The starting design was a 73-residue minibinder whose first strand lay along a strand of its target, a nuclear transport factor 2 family protein from Sphingomonadaceae. All structures here were modelled, so every effect on binding is a prediction, not a measurement.

Target: MIEPEMESGIRRLLAHAGDCVWRKDLEGYGQCWASDGAWKLLGMTAHGREAIKAMWWQQMAPFDHVWHVAQNVNLAADGDEAIARLYLEETLQITGGGVAAVRGIYHDRYKREDGRWVFARRHFDLIYSGPADMSGRFFPAIDYGPGPADPDPARPATPSAAELFG

Starting design: RRRRRRFRFEIDDVDDDDDEVKPFLARLFRYFHDNDDALEIVFAIDRDVSPAIRAFVEALAKKYGGKAVVLVD

Co-folded model of the target and the binder:
Amino acid sequence: MIEPEMESGIRRLLAHAGDCVWRKDLEGYGQCWASDGAWKLLGMTAHGREAIKAMWWQQMAPFDHVWHVAQNVNLAADGDEAIARLYLEETLQITGGGVAAVRGIYHDRYKREDGRWVFARRHFDLIYSGPADMSGRFFPAIDYGPGPADPDPARPATPSAAELFG
Amino acid sequence: RRRRRRFRFEIDDVDDDDDEVKPFLARLFRYFHDNDDALEIVFAIDRDVSPAIRAFVEALAKKYGGKAVVLVD
């Protein structure tokens, strides 16, 4: 059973992060992340808050507006931390162009850092990217099972960048 | 000697047919080049990443000069 303070804190974090996206608040967005957080999307992983801020800022660059909504947050406690599976909806105004839509699934881990709930790790699975009239196609989805699971890629046997560089 | 700030990215499952990947990578390299001369940037590229994507990242590292280390897993 998840404690009310944990659930409330994580739901506030998600709402705050989405507000930072709309306002293009780079520093505020960065503070949503653990200092050693990791963010994986589109075959890339950024490690650490500053790399995450850089990756996010460049993802935002093509768009005048990004409407970012996290929904259906399936949240579970994992000791002092928490994990979730949630459904992301974005509607995006392309600079000088039309409107696009994104649908995806976040696999999240949350922790407390300095008295605040922050993203420890997020792994984004893209499900749709295309016209806002939804005339495109959904990518194939995997059956993730009934509840949230720990974000991968911390599980693969493949050596990390630190092991290769170190 | 004081440890420099180091930005770390892993590239492991990138679709080389995706028209968005190369422009995104170019913007990322440009951002670091323009915004902080004291930064060291590490790209770890999985050996299963296409040779085309690897070559593109290596070309970007040369174009934007000496702040990026590109390693192949």

Binder residues 8, 10, 12 and 13 made backbone hydrogen bonds to the target's His47, Thr45 and Gly43. Alongside, the binder's first helix covered the target's Met44 and the helical surface from Ala54 to Gln59.

## Position 46

The first mutant changed aspartate 46 to histidine, in a loop with no stable hold on the target. Predicted affinity was essentially unchanged, and the swap was dropped. The histidine found no partner either.

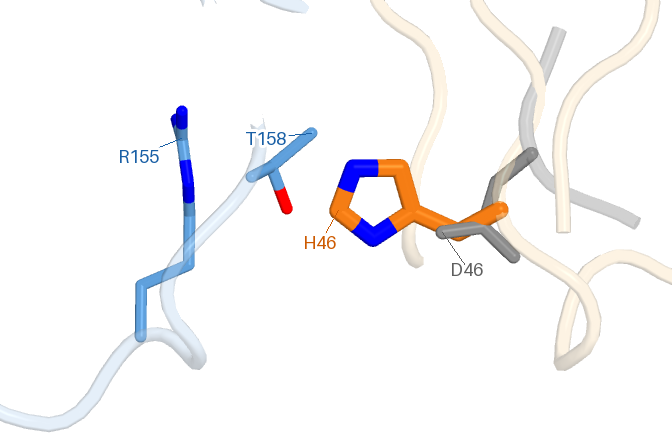
Aspartate 46 to histidine near target Arg155 and Thr158, with the old side chain gray, the new one orange and target residues blue. The close-ups each come from a single predicted structure, whose polar contacts are dashed; the text goes by what most predictions agree on, which may be fewer bonds.

## Position 42

Valine 42 to glycine removed a second-strand side chain that had no lasting target contact. The mutant was predicted to bind about as well and was not kept. The binder shifted, and the glycine only grazed the target's Phe165.

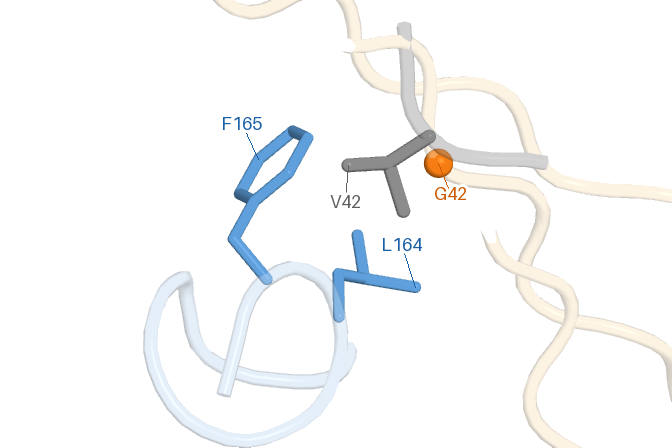
Valine 42 to glycine, with target Leu164 and Phe165.

## Positions 8 and 39

Arginine 8 to tyrosine came with leucine 39 to glutamate. The arginine had lain against the target's His47 and hydrogen-bonded to it; the leucine sat in a loop outside the interface. Predicted affinity increased, and this became the working design. Tyr8 kept the backbone bond and the packing but lost the other hydrogen bond. An aromatic ring may suit the histidine, though neither swap was tested alone.

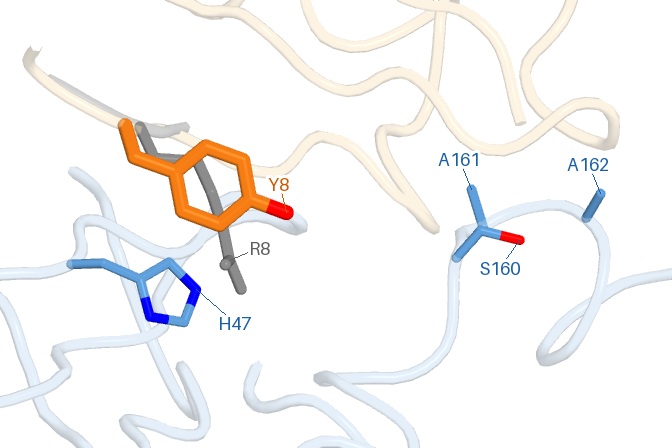
Arginine 8 to tyrosine, with target His47 and Ser160 to Ala162.

## Positions 10, 13 and 24

This mutant combined glutamate 10 to methionine, aspartate 13 to threonine and phenylalanine 24 to tryptophan. On the target, the glutamate had bonded to Thr45 and His47, the aspartate now paired with Lys40, and the phenylalanine touched Met44, Met55, Gln58 and Gln59. Predicted affinity decreased sharply, and the swaps were discarded. No reliable pose emerged; lost polar bonds or the bulkier ring could have been responsible.

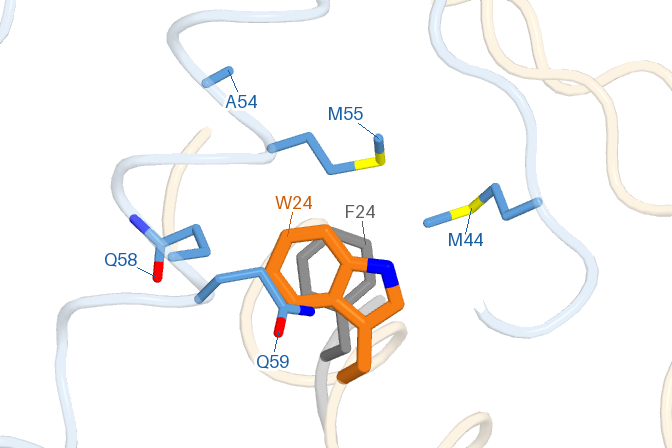
Phenylalanine 24 to tryptophan, with target Met44, Met55, Gln58 and Gln59.

## Positions 7, 25 and 32

Next came phenylalanine 7 to leucine, leucine 25 to arginine and phenylalanine 32 to glutamine. The first had rested on the target's Glu50 and Ala51, the second on Met44 and the third on Ala54. The mutant was predicted to bind far worse and was dropped. It could not be placed with confidence, perhaps because the helix's nonpolar face tolerated polar groups poorly.

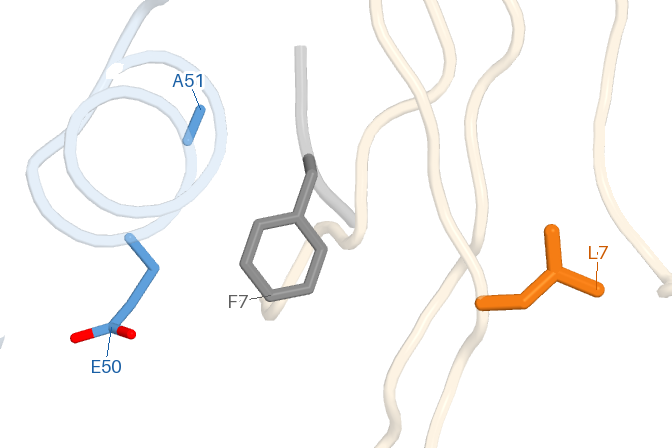
Phenylalanine 7 to leucine, overlaid on the earlier pose by target Glu50 and Ala51.

## Positions 25 and 28

Leucine 25 to threonine and leucine 28 to isoleucine altered helix residues touching the target's Met44 and Ala54, respectively. Predicted affinity fell steeply, so both leucines stayed. The pose was uncertain. Both replacements branch close to the backbone, which may have disturbed the helix or its packing.

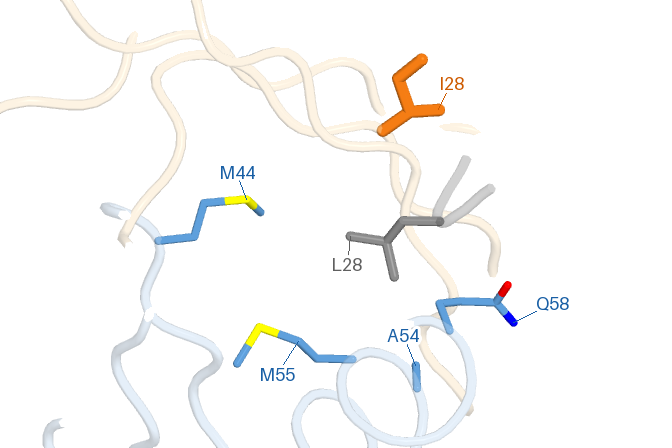
Leucine 28 to isoleucine, overlaid on the earlier pose by target Met44, Ala54 and Gln58.

## Positions 10 and 11

In the first strand, glutamate 10 to histidine accompanied isoleucine 11 to threonine. The glutamate had engaged the target's Thr45 and His47, and the isoleucine its Met44. This mutant was predicted to bind much worse and was set aside. Without a dependable pose, one can only suspect that the strand lost nonpolar support or its side-chain bond to His47.

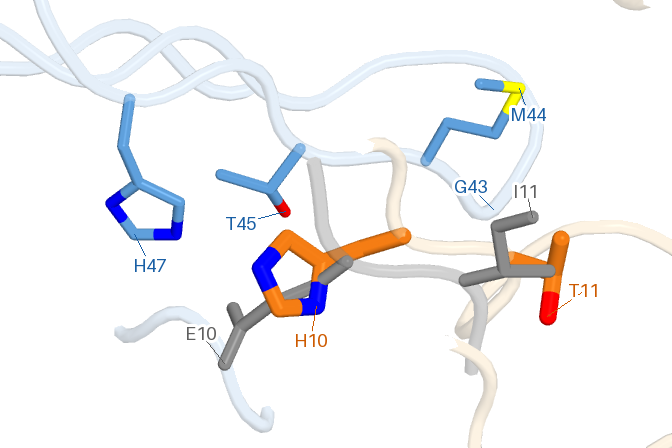
Glutamate 10 to histidine and isoleucine 11 to threonine, overlaid on the earlier pose by target Met44, Thr45 and His47.

## Positions 7 and 24

Phenylalanine 7 to arginine and phenylalanine 24 to histidine replaced one ring lying on the target's Glu50 and Ala51 and another among its Met44, Met55, Gln58 and Gln59. Predicted affinity decreased greatly, and neither swap was kept. The binder had no clear placement, possibly because both sites had become more polar.

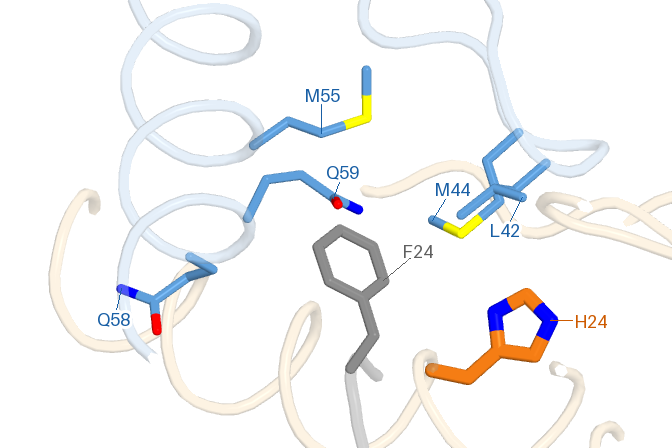
Phenylalanine 24 to histidine, overlaid on the earlier pose by target Met44, Met55, Gln58 and Gln59.

## Position 18

Aspartate 18 to isoleucine changed a first-helix residue that had only brushed the target's Leu42. The mutant was predicted to bind better and became the working design. Ile18 nestled against the target's Leu42, Leu126 and Phe139, and the binder's Val21 also reached Leu42. A hydrocarbon probably suited this greasy patch better than a carboxylate, which is costly to strip of water.

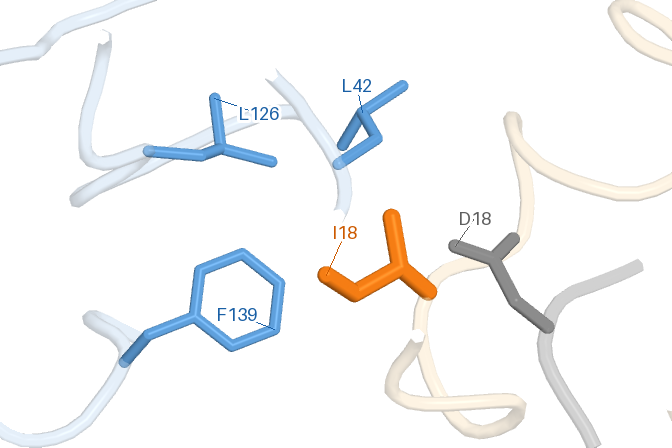
Aspartate 18 to isoleucine, with target Leu42, Leu126 and Phe139.

## Position 17

In the adjoining loop, aspartate 17 to phenylalanine replaced a residue with no consistent target partner. Predicted affinity increased, and the swap was carried forward. The ring took over the target's Leu42 and Phe139 from the binder's Ile18, and presumably covered them more effectively.

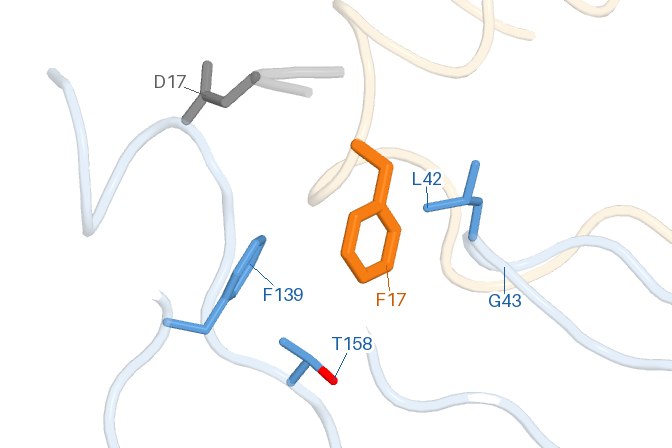
Aspartate 17 to phenylalanine by target Leu42 and Phe139, with the old binder overlaid on the new pose.

## Position 17 again

Phenylalanine 17 to methionine exchanged that ring on the target's Leu42 and Phe139 for a flexible chain. The mutant was predicted to bind worse, so phenylalanine stayed. Methionine reached the same two residues, suggesting that a broad, rigid ring offered something beyond greasiness.

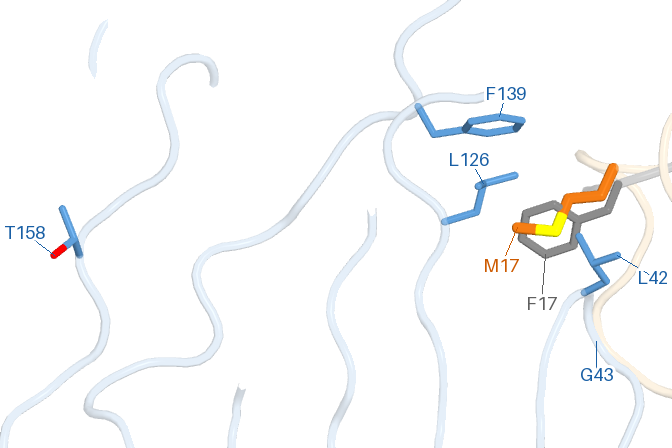
Phenylalanine 17 to methionine, with target Leu42 and Phe139.

## Positions 13 and 24

Aspartate 13 to alanine removed a salt bridge to the target's Lys40, while phenylalanine 24 to alanine removed the ring between its Met44 and helix. Predicted affinity decreased, and the pair was rejected. Ala13 lay against the target's Gly43 and made a backbone bond to it, whereas Ala24 scarcely reached Met44. Either loss could have accounted for this result.

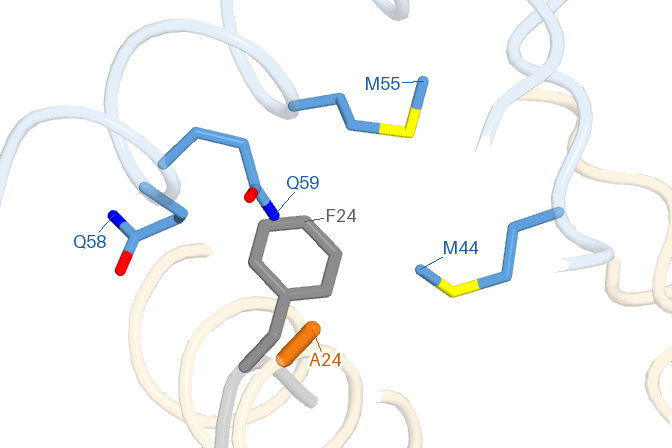
Phenylalanine 24 to alanine, with target Met44, Met55, Gln58 and Gln59.

## Positions 9 and 13

Phenylalanine 9 to serine was paired with aspartate 13 to tryptophan. The ring had covered the target's Ala46 and Ala51, and the aspartate had bridged to its Lys40. The mutant was predicted to bind far worse and was dropped. It sat differently, with Trp13 on the target's Phe139 and Ser9 disengaged, perhaps because two anchors were gone.

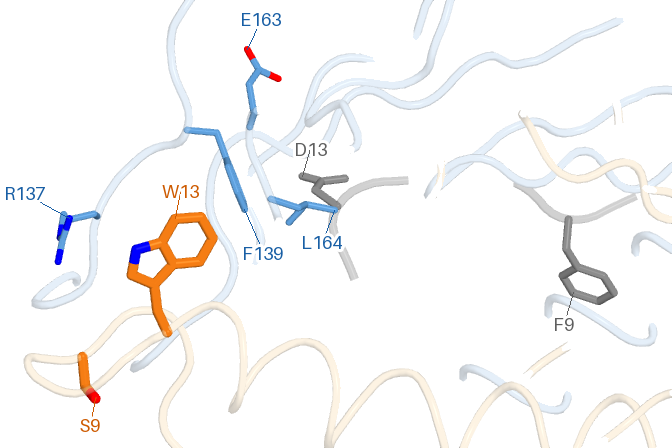
Phenylalanine 9 to serine and aspartate 13 to tryptophan, with target Arg137 and Phe139 and the old binder overlaid on the new pose.

## Positions 7, 10 and 13

This mutant carried phenylalanine 7 to leucine, glutamate 10 to aspartate and aspartate 13 to alanine. Their respective target partners had been Glu50, Ala51 and Ala54; Thr45 and His47; and Lys40. Predicted affinity decreased, leaving the working design unchanged. Leu7 held only Glu50, Asp10 kept both hydrogen bonds but no longer lay against His47, and Ala13 merely skimmed Gly43. Reduced packing and the missing salt bridge were both plausible causes.

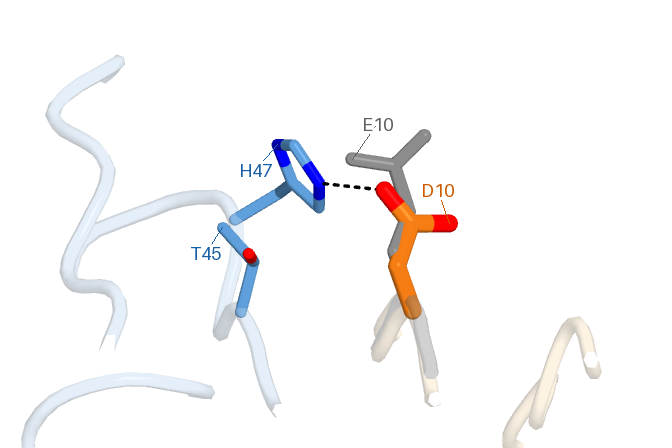
Glutamate 10 to aspartate, with target Thr45 and His47.

## Positions 12 and 28

Aspartate 12 to asparagine came with leucine 28 to glutamine. The aspartate had made a salt bridge to the target's Lys40 and a backbone bond to Gly43; the leucine had touched its Ala54. The mutant was predicted to bind worse and was discarded. Asn12 lost the salt bridge but added a hydrogen bond to the target's Thr45. Gln28 touched the target's Met44 and bonded to Gln58, whose backbone bond with the binder's Arg27 disappeared. The new bonds apparently did not repay these losses.

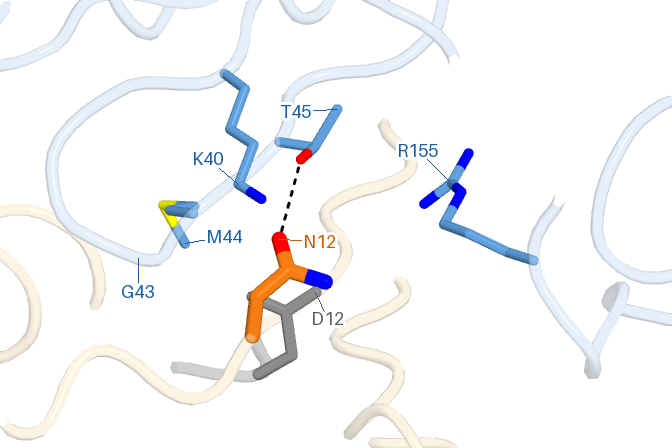
Aspartate 12 to asparagine, with target Lys40, Gly43 and Thr45.

## Positions 3 and 24

Arginine 3 to proline, in a loop clear of the interface, accompanied phenylalanine 24 to alanine, which removed the ring touching the target's Met44, Met55, Gln58 and Gln59. Predicted affinity increased, and both swaps entered the working design. Ala24 made only glancing contacts, but the binder's Phe9 reached Met55 and its Arg27 engaged Gln58 more fully. Similar packing had appeared when Ala24 came with Ala13, so these contacts alone did not explain the gain. The comparison hinted that losing Asp13 had caused the earlier decrease.

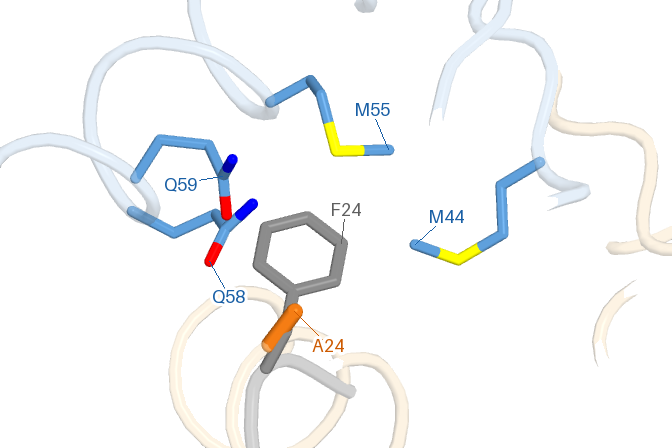
Phenylalanine 24 to alanine, beside target Met44, Met55, Gln58 and Gln59.

## Positions 5, 10 and 37

Here the swaps were arginine 5 to valine, glutamate 10 to aspartate and aspartate 37 to asparagine. The arginine had formed a salt bridge with the target's Glu50, the glutamate had bonded to its Thr45 and His47, and the loop aspartate had no target partner. The mutant was predicted to bind better and was kept. Val5 touched Glu50 without a salt bridge, Asp10 retained both hydrogen bonds, and Asn37 stayed free. These contacts offered no clear reason for the gain.

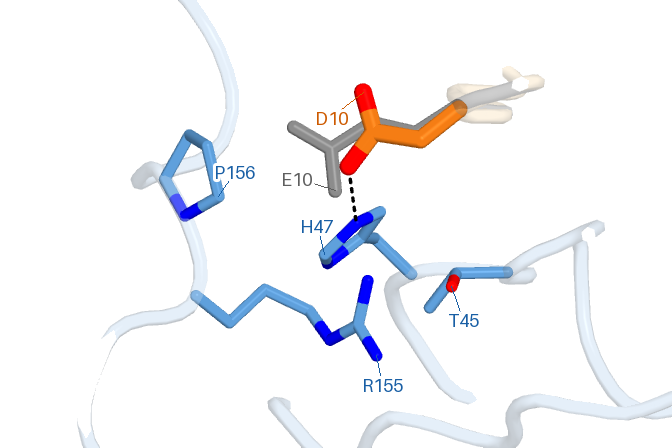
Glutamate 10 to aspartate by target Thr45 and His47, with the old binder overlaid on the new pose.

## What the predictions favored

That mutant was the best overall, with a confidently modelled interface and far higher predicted affinity than the start. It carried Pro3, Val5, Tyr8, Asp10, Phe17, Ile18, Ala24, Asn37 and Glu39.

Final design: RRPRVRFYFDIDDVDDFIDEVKPALARLFRYFHDNDNAEEIVFAIDRDVSPAIRAFVEALAKKYGGKAVVLVD

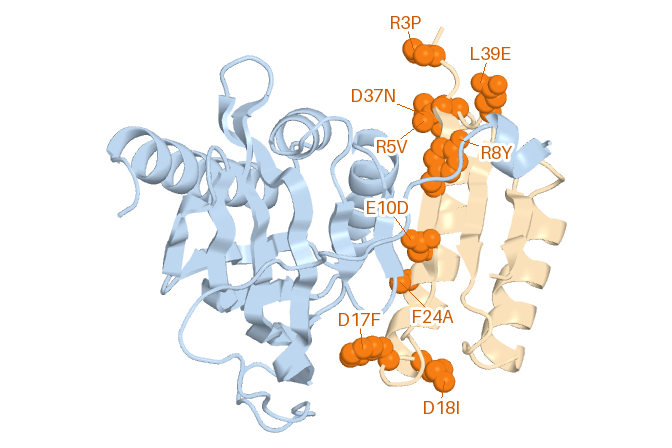
The final complex, with the target pale blue, the binder pale orange and side chains that differ from the start as orange spheres.

The predictions favored a binder whose backbone at positions 8, 10 and 12 paired with the target's His47, Thr45 and Gly43. The preferred designs had tyrosine at 8, an acid at 10, aspartates at 12 and 13 near the target's Lys40, and phenylalanines at 7 and 9 over its Ala46, Ala51 and Ala54. The clearest evidence, from single swaps, supported nonpolar residues facing the target's Leu42 and Phe139: isoleucine at 18, and phenylalanine rather than methionine at 17.

On the binder's helix, the predictions favored leucines at 25 and 28 against the target's Met44 and Ala54, with arginine at 27 reaching its Gln58; position 24 did not need a ring. They argued against polar swaps at 7, 9, 11, 25, 28 and 32 and against removing the charges at 12 and 13, although each of those warnings came from mutants with several swaps.